# Side-chain variants of a nanobody against Streptococcus beta-galactosidase

The target is beta-galactosidase from Streptococcus.

Target sequence, possibly a single domain of the enzyme: METTDEEHRVWESHRAYYDVYVLFEGKERISYNFLSNMEEGDYDAEGDWQQMSGQALFDLIFTPGSLLLLDPNDAHKTGLIAEEAGPIRKVVFKVKIV

Starting nanobody, numbered sequentially along the chain: DVQLVESGGGLVQPGGSLRLSCAASGFTVSTLIMGWFRQAPGKEREFIGAIDRGSDTAFYAVSVKGRFTISRDNSKNTLYLQMNSLRPEDTAVYYCAASRGNPYEYNGRSYWGQGTLVTVSS

All structures and effects described here are computed predictions, with no experimental measurement behind them.

## The CDR3 loop

The predicted effect of Pro103Leu on affinity is neutral. In the starting binder, Pro103 of CDR3 rests against target Lys90. Leucine gives up that contact and only grazes target Met1. Elsewhere, binder Tyr104 loses its hydrogen bond to target Arg9, while target Arg89 gains packing with binder Asp52 and is no longer close to the like-charged binder Arg53. These changes may offset one another, and the starting design remains the running best.

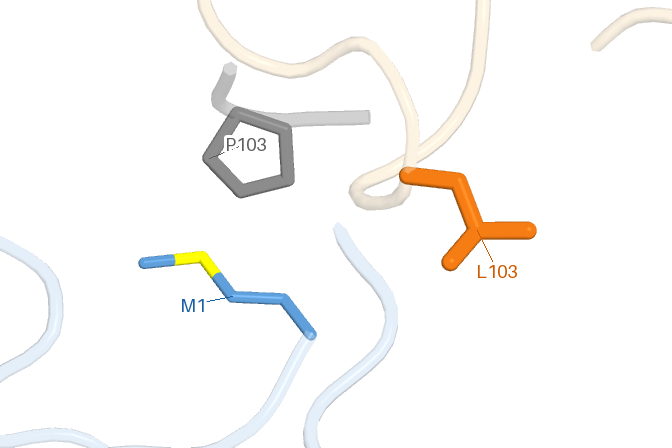
Pro103Leu near target Met1, with the old binder laid onto the new pose, the old side chain in gray, the new one in orange and the target in blue. Each close-up shows one of several predicted models, with close polar atoms joined by dashes; the text counts only contacts that most of the models share.

Bearing the Pro103Phe mutation, the binder is predicted to bind the target less strongly. Whereas proline lies against target Lys90, the phenylalanine variant cannot be placed on the target with confidence. Since leucine is tolerated, loss of the proline ring is an unlikely explanation by itself, and the rigid aromatic group may be harder to accommodate.

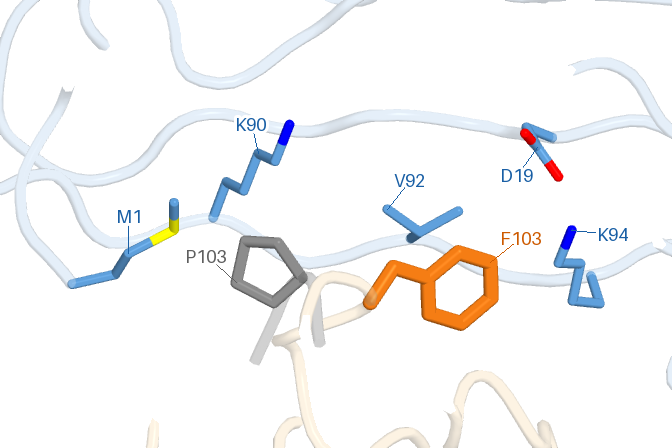
Pro103Phe with target Met1, Asp19, Lys90, Val92 and Lys94.

Modelled binding strength for the Tyr106Trp variant seems far lower than for the running best. Tyr106, also in CDR3, has no consistent contact with the target in the starting design, and the tryptophan variant yields no reliable bound structure. The contacts do not explain the loss, although the larger indole could disturb the conformation of the loop.

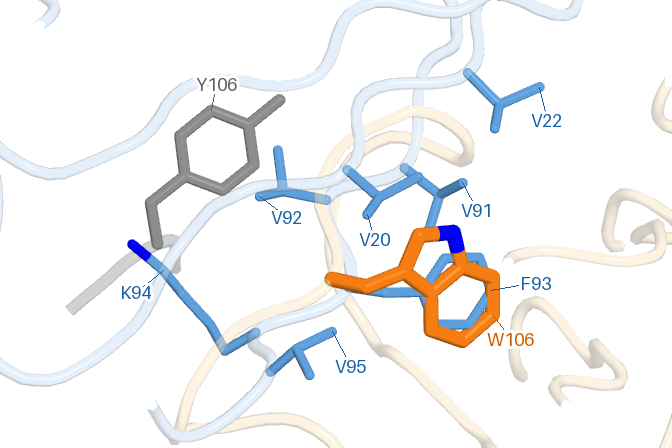
Tyr106Trp laid onto the earlier design's pose, with target Val20, Val22 and Val91 through Val95.

Versus the running best, the Ser110Trp variant is expected to be much the weaker binder. Ser110 of CDR3 sits against target Phe93 and Lys94 and forms a hydrogen bond to the Lys94 backbone. With tryptophan, no dependable binding mode emerges. A residue this close to a target strand probably lacks room for a double ring.

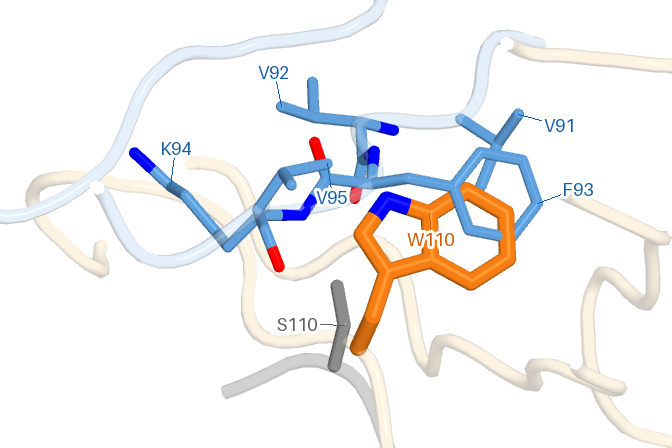
Ser110Trp laid onto the earlier design's pose, with target Val91 through Val95.

The calculation flags Asn102Tyr as a possible affinity gain. Asn102 of CDR3 has no stable partner on the target. Tyrosine reaches target Met1 and Lys90 and forms a hydrogen bond to target Arg9, while its backbone pairs with that of Lys90. In exchange, binder Ser99 loses its hydrogen bond to the backbone of target Val92, and binder Pro103 and Tyr104 lose their packing on target Lys90 and Met1, respectively. The added aromatic surface and main-chain pairing appear to outweigh these losses, and Asn102Tyr is carried forward.

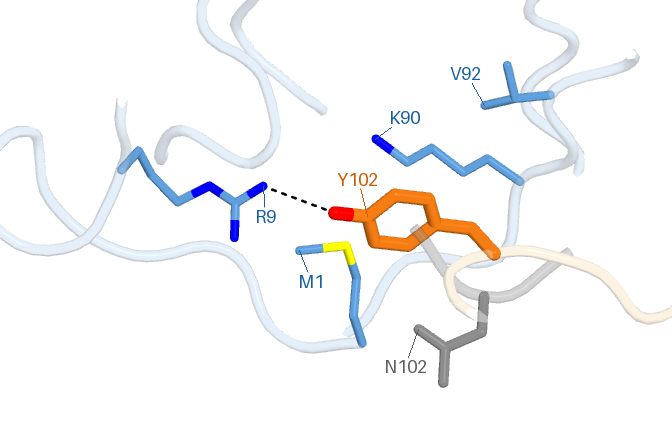
Asn102Tyr with target Met1, Arg9, Lys90 and Val92.

No effect on affinity is expected from Tyr106His. In the new running best, binder Tyr106 lies against target Trp49, whereas histidine makes no lasting target contact. Binder Trp112 gains a hydrogen bond to the backbone of target Lys94, and binder Arg45 loses its backbone hydrogen bond to target Tyr18. The Trp49 contact seems to contribute little, and tyrosine is retained.

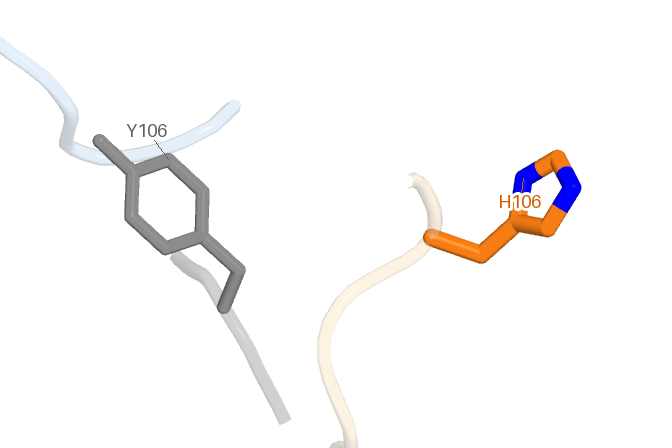
Tyr106His, with the old binder laid onto the new pose and no target residue near enough to draw.

With the Tyr106Met mutation, the binder is predicted to bind with unchanged strength. Methionine also lets go of target Trp49, here without other contact changes, which supports the view that this contact is dispensable. Tolerance of histidine and methionine suggests that the difficulty with tryptophan lies in its bulk or shape. The running best is unchanged.

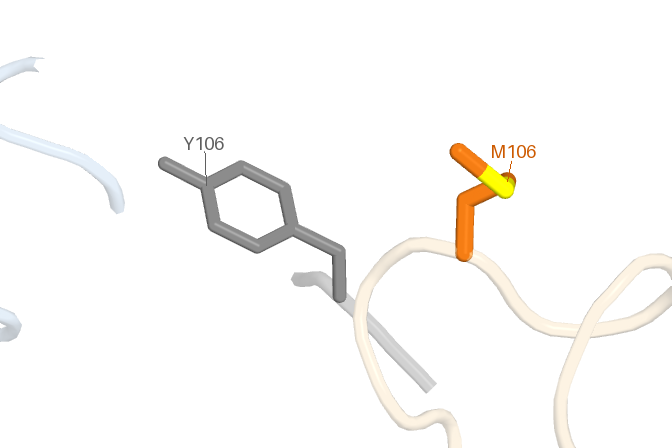
Tyr106Met, with the old binder laid onto the new pose and no target residue within drawing range.

## CDR2 and CDR3 along the target strand from Arg89 to Val95

Computed binding strength for the Asp52Val variant appears far below that of the running best. Asp52 of CDR2 contacts target Phe24 and forms a salt bridge with target Arg89, while the valine variant has no well-defined position on the target. Valine offers the arginine neither charge nor hydrogen bonding, which plausibly accounts for the large loss.

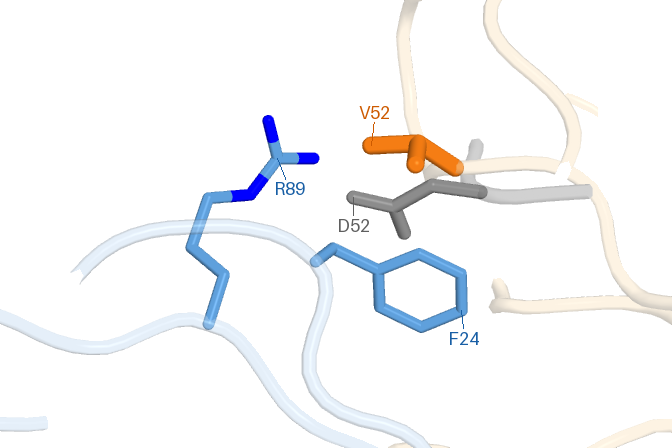
Asp52Val with target Phe24 and Arg89.

Relative to the running best, the Glu105Ser variant is predicted to be about as good a binder. At this CDR3 position, both glutamate and serine touch target Val92 and form a hydrogen bond to its backbone. The interaction apparently needs neither the length nor the charge of glutamate. The mutation is not carried forward.

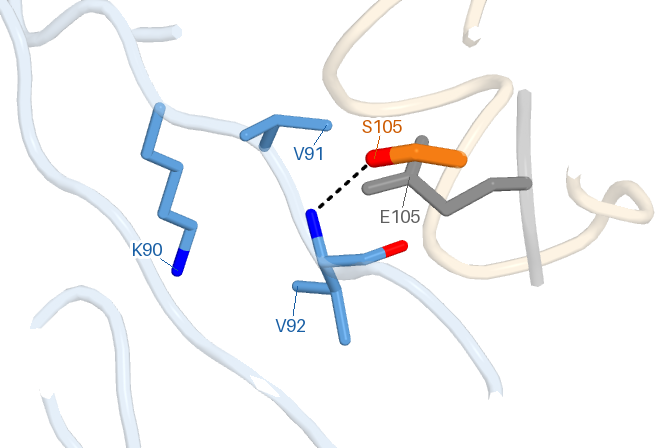
Glu105Ser with target Lys90, Val91 and Val92.

The prediction for Asp52Gln points to a possible affinity loss. Glutamine preserves the contact with target Phe24 but cannot form the salt bridge to target Arg89, and a hydrogen bond gained between binder Trp112 and the backbone of target Lys94 does not compensate. Both uncharged replacements thus fare worse than aspartate, suggesting that the charge matters. Glutamine may be the milder change because it remains polar.

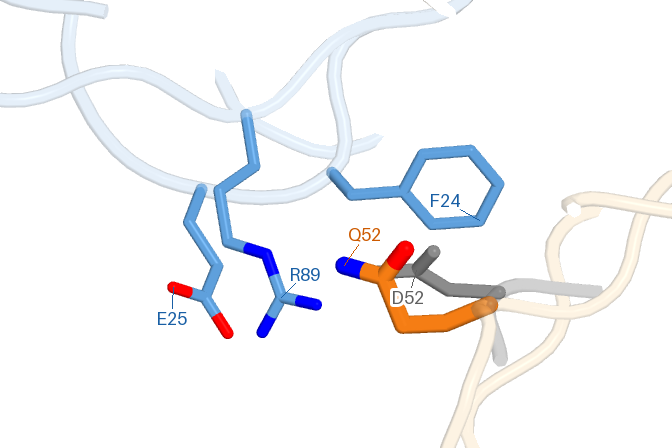
Asp52Gln with target Phe24, Glu25 and Arg89.

The computed effect of Ser110Thr on affinity is beneficial. In the running best, binder Ser110 contributes only its hydrogen bond to the backbone of target Lys94. Threonine keeps that bond and also packs against Lys94. Its extra methyl group probably improves the fit without demanding the space that tryptophan would. Ser110Thr joins Asn102Tyr in the running best.

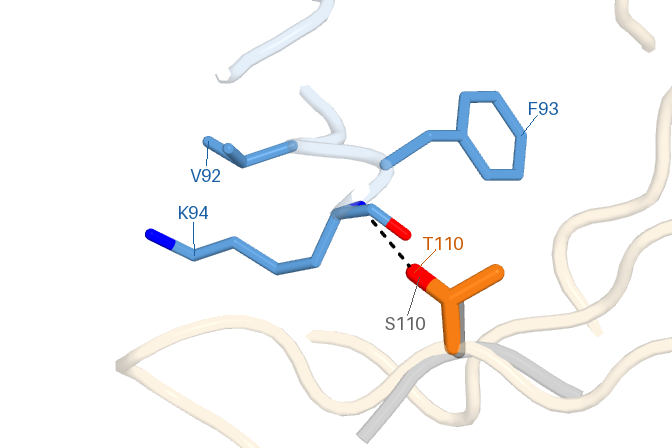
Ser110Thr with target Val92, Phe93 and Lys94.

Carrying Thr110Gln, the binder is expected to hold the target about as strongly as before. Glutamine retains both the hydrogen bond and the packing with target Lys94. Binder Tyr102 recovers contacts with target Arg9 and Lys90 that are absent from the threonine model, while binder Phe37 and Ala50 lose contact with target Val20 and Phe93, respectively. Position 110 therefore seems to suit a polar residue that can also pack, with or without threonine's branching. Threonine stays.

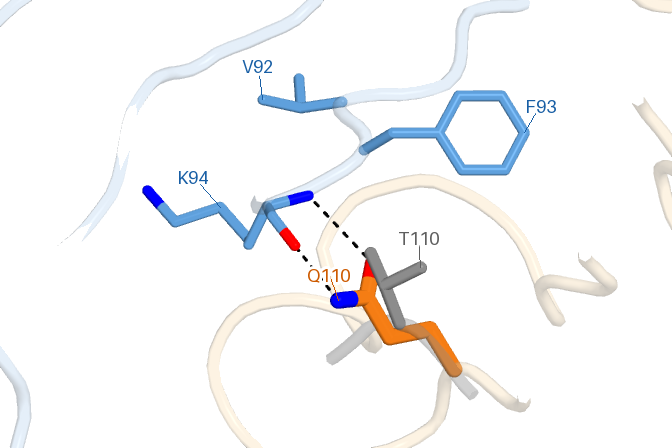
Thr110Gln with target Val92, Phe93 and Lys94.

## CDR2 beside target Phe24

Predicted binding strength for the Ala50Phe variant is far lower than for the running best. The methyl group of Ala50 in CDR2 fits against target Phe24 and Phe93, and with phenylalanine no trustworthy complex is obtained. Although the surroundings are hydrophobic, the target's rings probably already fill the space that another ring would need.

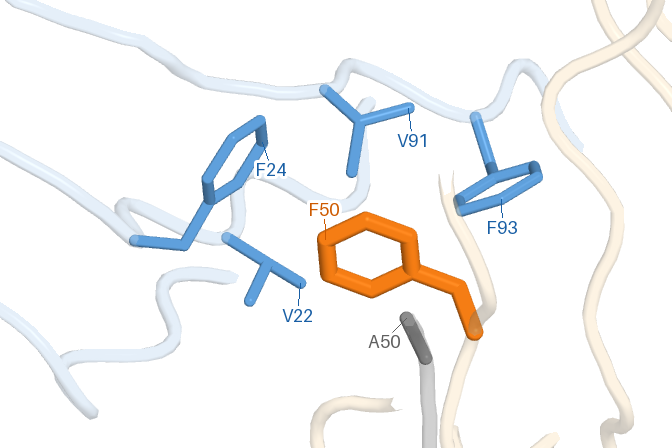
Ala50Phe with target Val22, Phe24, Val91 and Phe93.

Compared with the running best, the Ile51Leu variant is modelled as an equally good binder. Either side chain at this CDR2 position only brushes target Phe24, so exchanging the two isomers presumably alters little at the interface. Binder Trp112 gains a hydrogen bond to the backbone of target Lys94 without evident benefit, and isoleucine is kept.

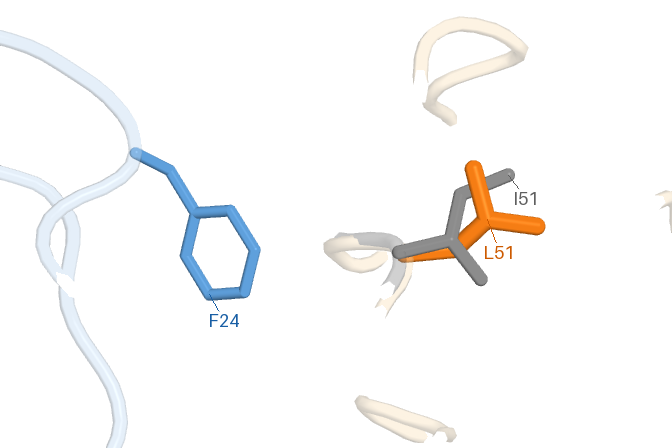
Ile51Leu with target Phe24.

## CDR3 and CDR1 around target Lys90 and Val91

The modelling marks Pro103Val as a possible affinity gain. In the running best, binder Pro103 no longer has a persistent target contact. Valine nestles against target Tyr21, Lys90, Val91 and Val92 and makes a main-chain hydrogen bond with the Lys90 backbone. Binder Tyr102 gains a hydrogen bond to target Arg89 and packing with target Lys90, and binder Ala50 reaches target Val22.

Unlike proline, valine has a backbone NH, and its compact, beta-branched side chain favors an extended conformation suited to pairing with a strand. That shape may explain why it helps where leucine and phenylalanine do not, although those variants lack Tyr102 and Thr110, so the comparison is indirect. Pro103Val is carried forward.

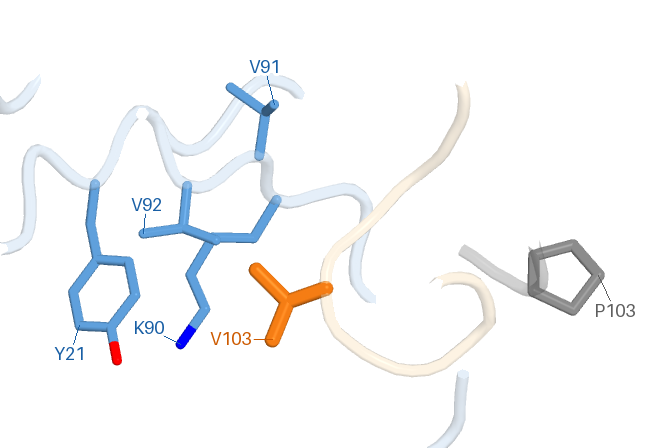
Pro103Val with target Tyr21, Lys90, Val91 and Val92, the old binder being laid onto the new pose.

The expected effect of Ile33Asp on affinity is detrimental. Ile33 of CDR1 lies against target Phe24 and Val91. Aspartate still touches both and adds a salt bridge to target Arg89. However, that arginine loses its hydrogen bond and packing with binder Tyr102 and now lies near the like-charged binder Arg53. Binder Ala50 also loses target Val22, while binder Ser99 gains contacts with target Phe93 and the Val92 backbone. The cost of placing a carboxylate on a hydrophobic patch, together with the rearrangement around Arg89, probably exceeds the value of the new ion pair.

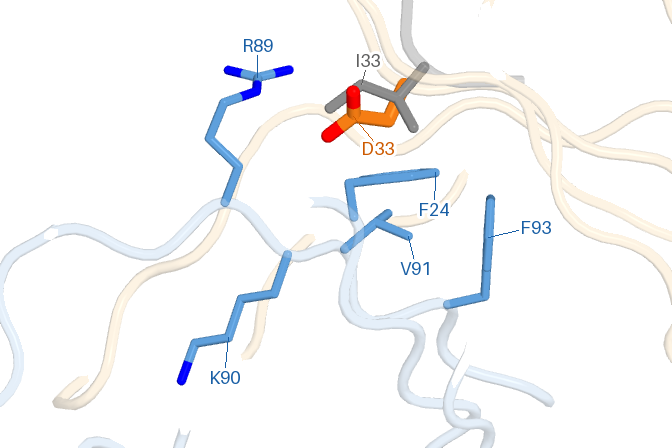
Ile33Asp with target Phe24, Arg89, Lys90, Val91 and Phe93.

Bearing the Tyr104Phe mutation, the binder is predicted to bind far less strongly. Tyr104 of CDR3 sits against target Met1, Arg9 and Ile88 and forms hydrogen bonds to target Thr78 and Lys90. The phenylalanine variant cannot be reliably positioned. Because only the hydroxyl is removed, its hydrogen bonding likely anchors this part of the loop, and tyrosine is retained.

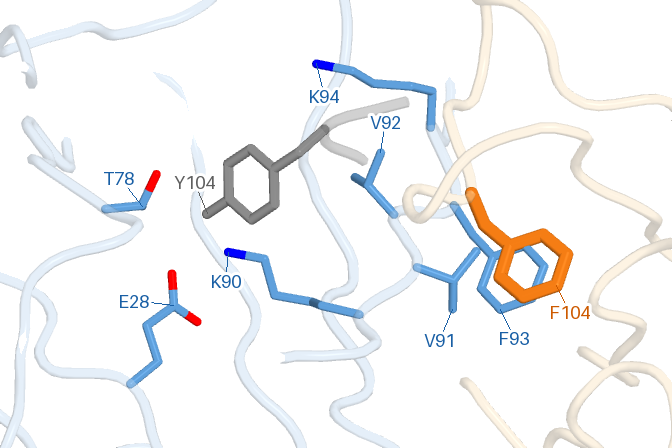
Tyr104Phe laid onto the earlier design's pose, with target Glu28, Thr78 and Lys90 through Lys94.

## The interface as a whole

The best design overall combines Asn102Tyr, Pro103Val and Ser110Thr. Its interface is modelled with confidence, and its predicted binding is far better than that of the starting nanobody.

Final sequence: DVQLVESGGGLVQPGGSLRLSCAASGFTVSTLIMGWFRQAPGKEREFIGAIDRGSDTAFYAVSVKGRFTISRDNSKNTLYLQMNSLRPEDTAVYYCAASRGYVYEYNGRTYWGQGTLVTVSS

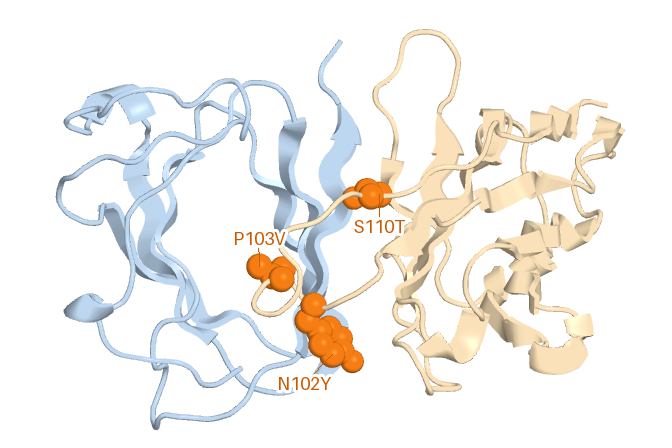
The whole final complex, with the target in pale blue, the binder in pale orange and the side chains that differ from the start as orange spheres.

The predictions favor a binder whose CDR3 follows the target strand from Arg89 to Val95, combining close packing with hydrogen bonds to the target backbone. On the binder, this means tyrosine at 102, a compact valine at 103, tyrosine with its hydroxyl at 104, and threonine or glutamine at 110 to engage target Lys94. Binder positions 51, 105 and 106 tolerate some substitution without predicted gain.

Over the hydrophobic surface around target Phe24, Val91 and Phe93, the predictions favor a nonpolar residue at binder position 33 and a small one at 50, with aspartate at 52 to pair with target Arg89. Binder Phe37, Phe47, Phe59 and Trp112 supply further packing in the model, although no variant tests them. The changes to avoid are bulky aromatics at binder positions 50, 103 and 110, tryptophan at 106, a carboxylate at 33, and removal of either the Asp52 charge or the Tyr104 hydroxyl.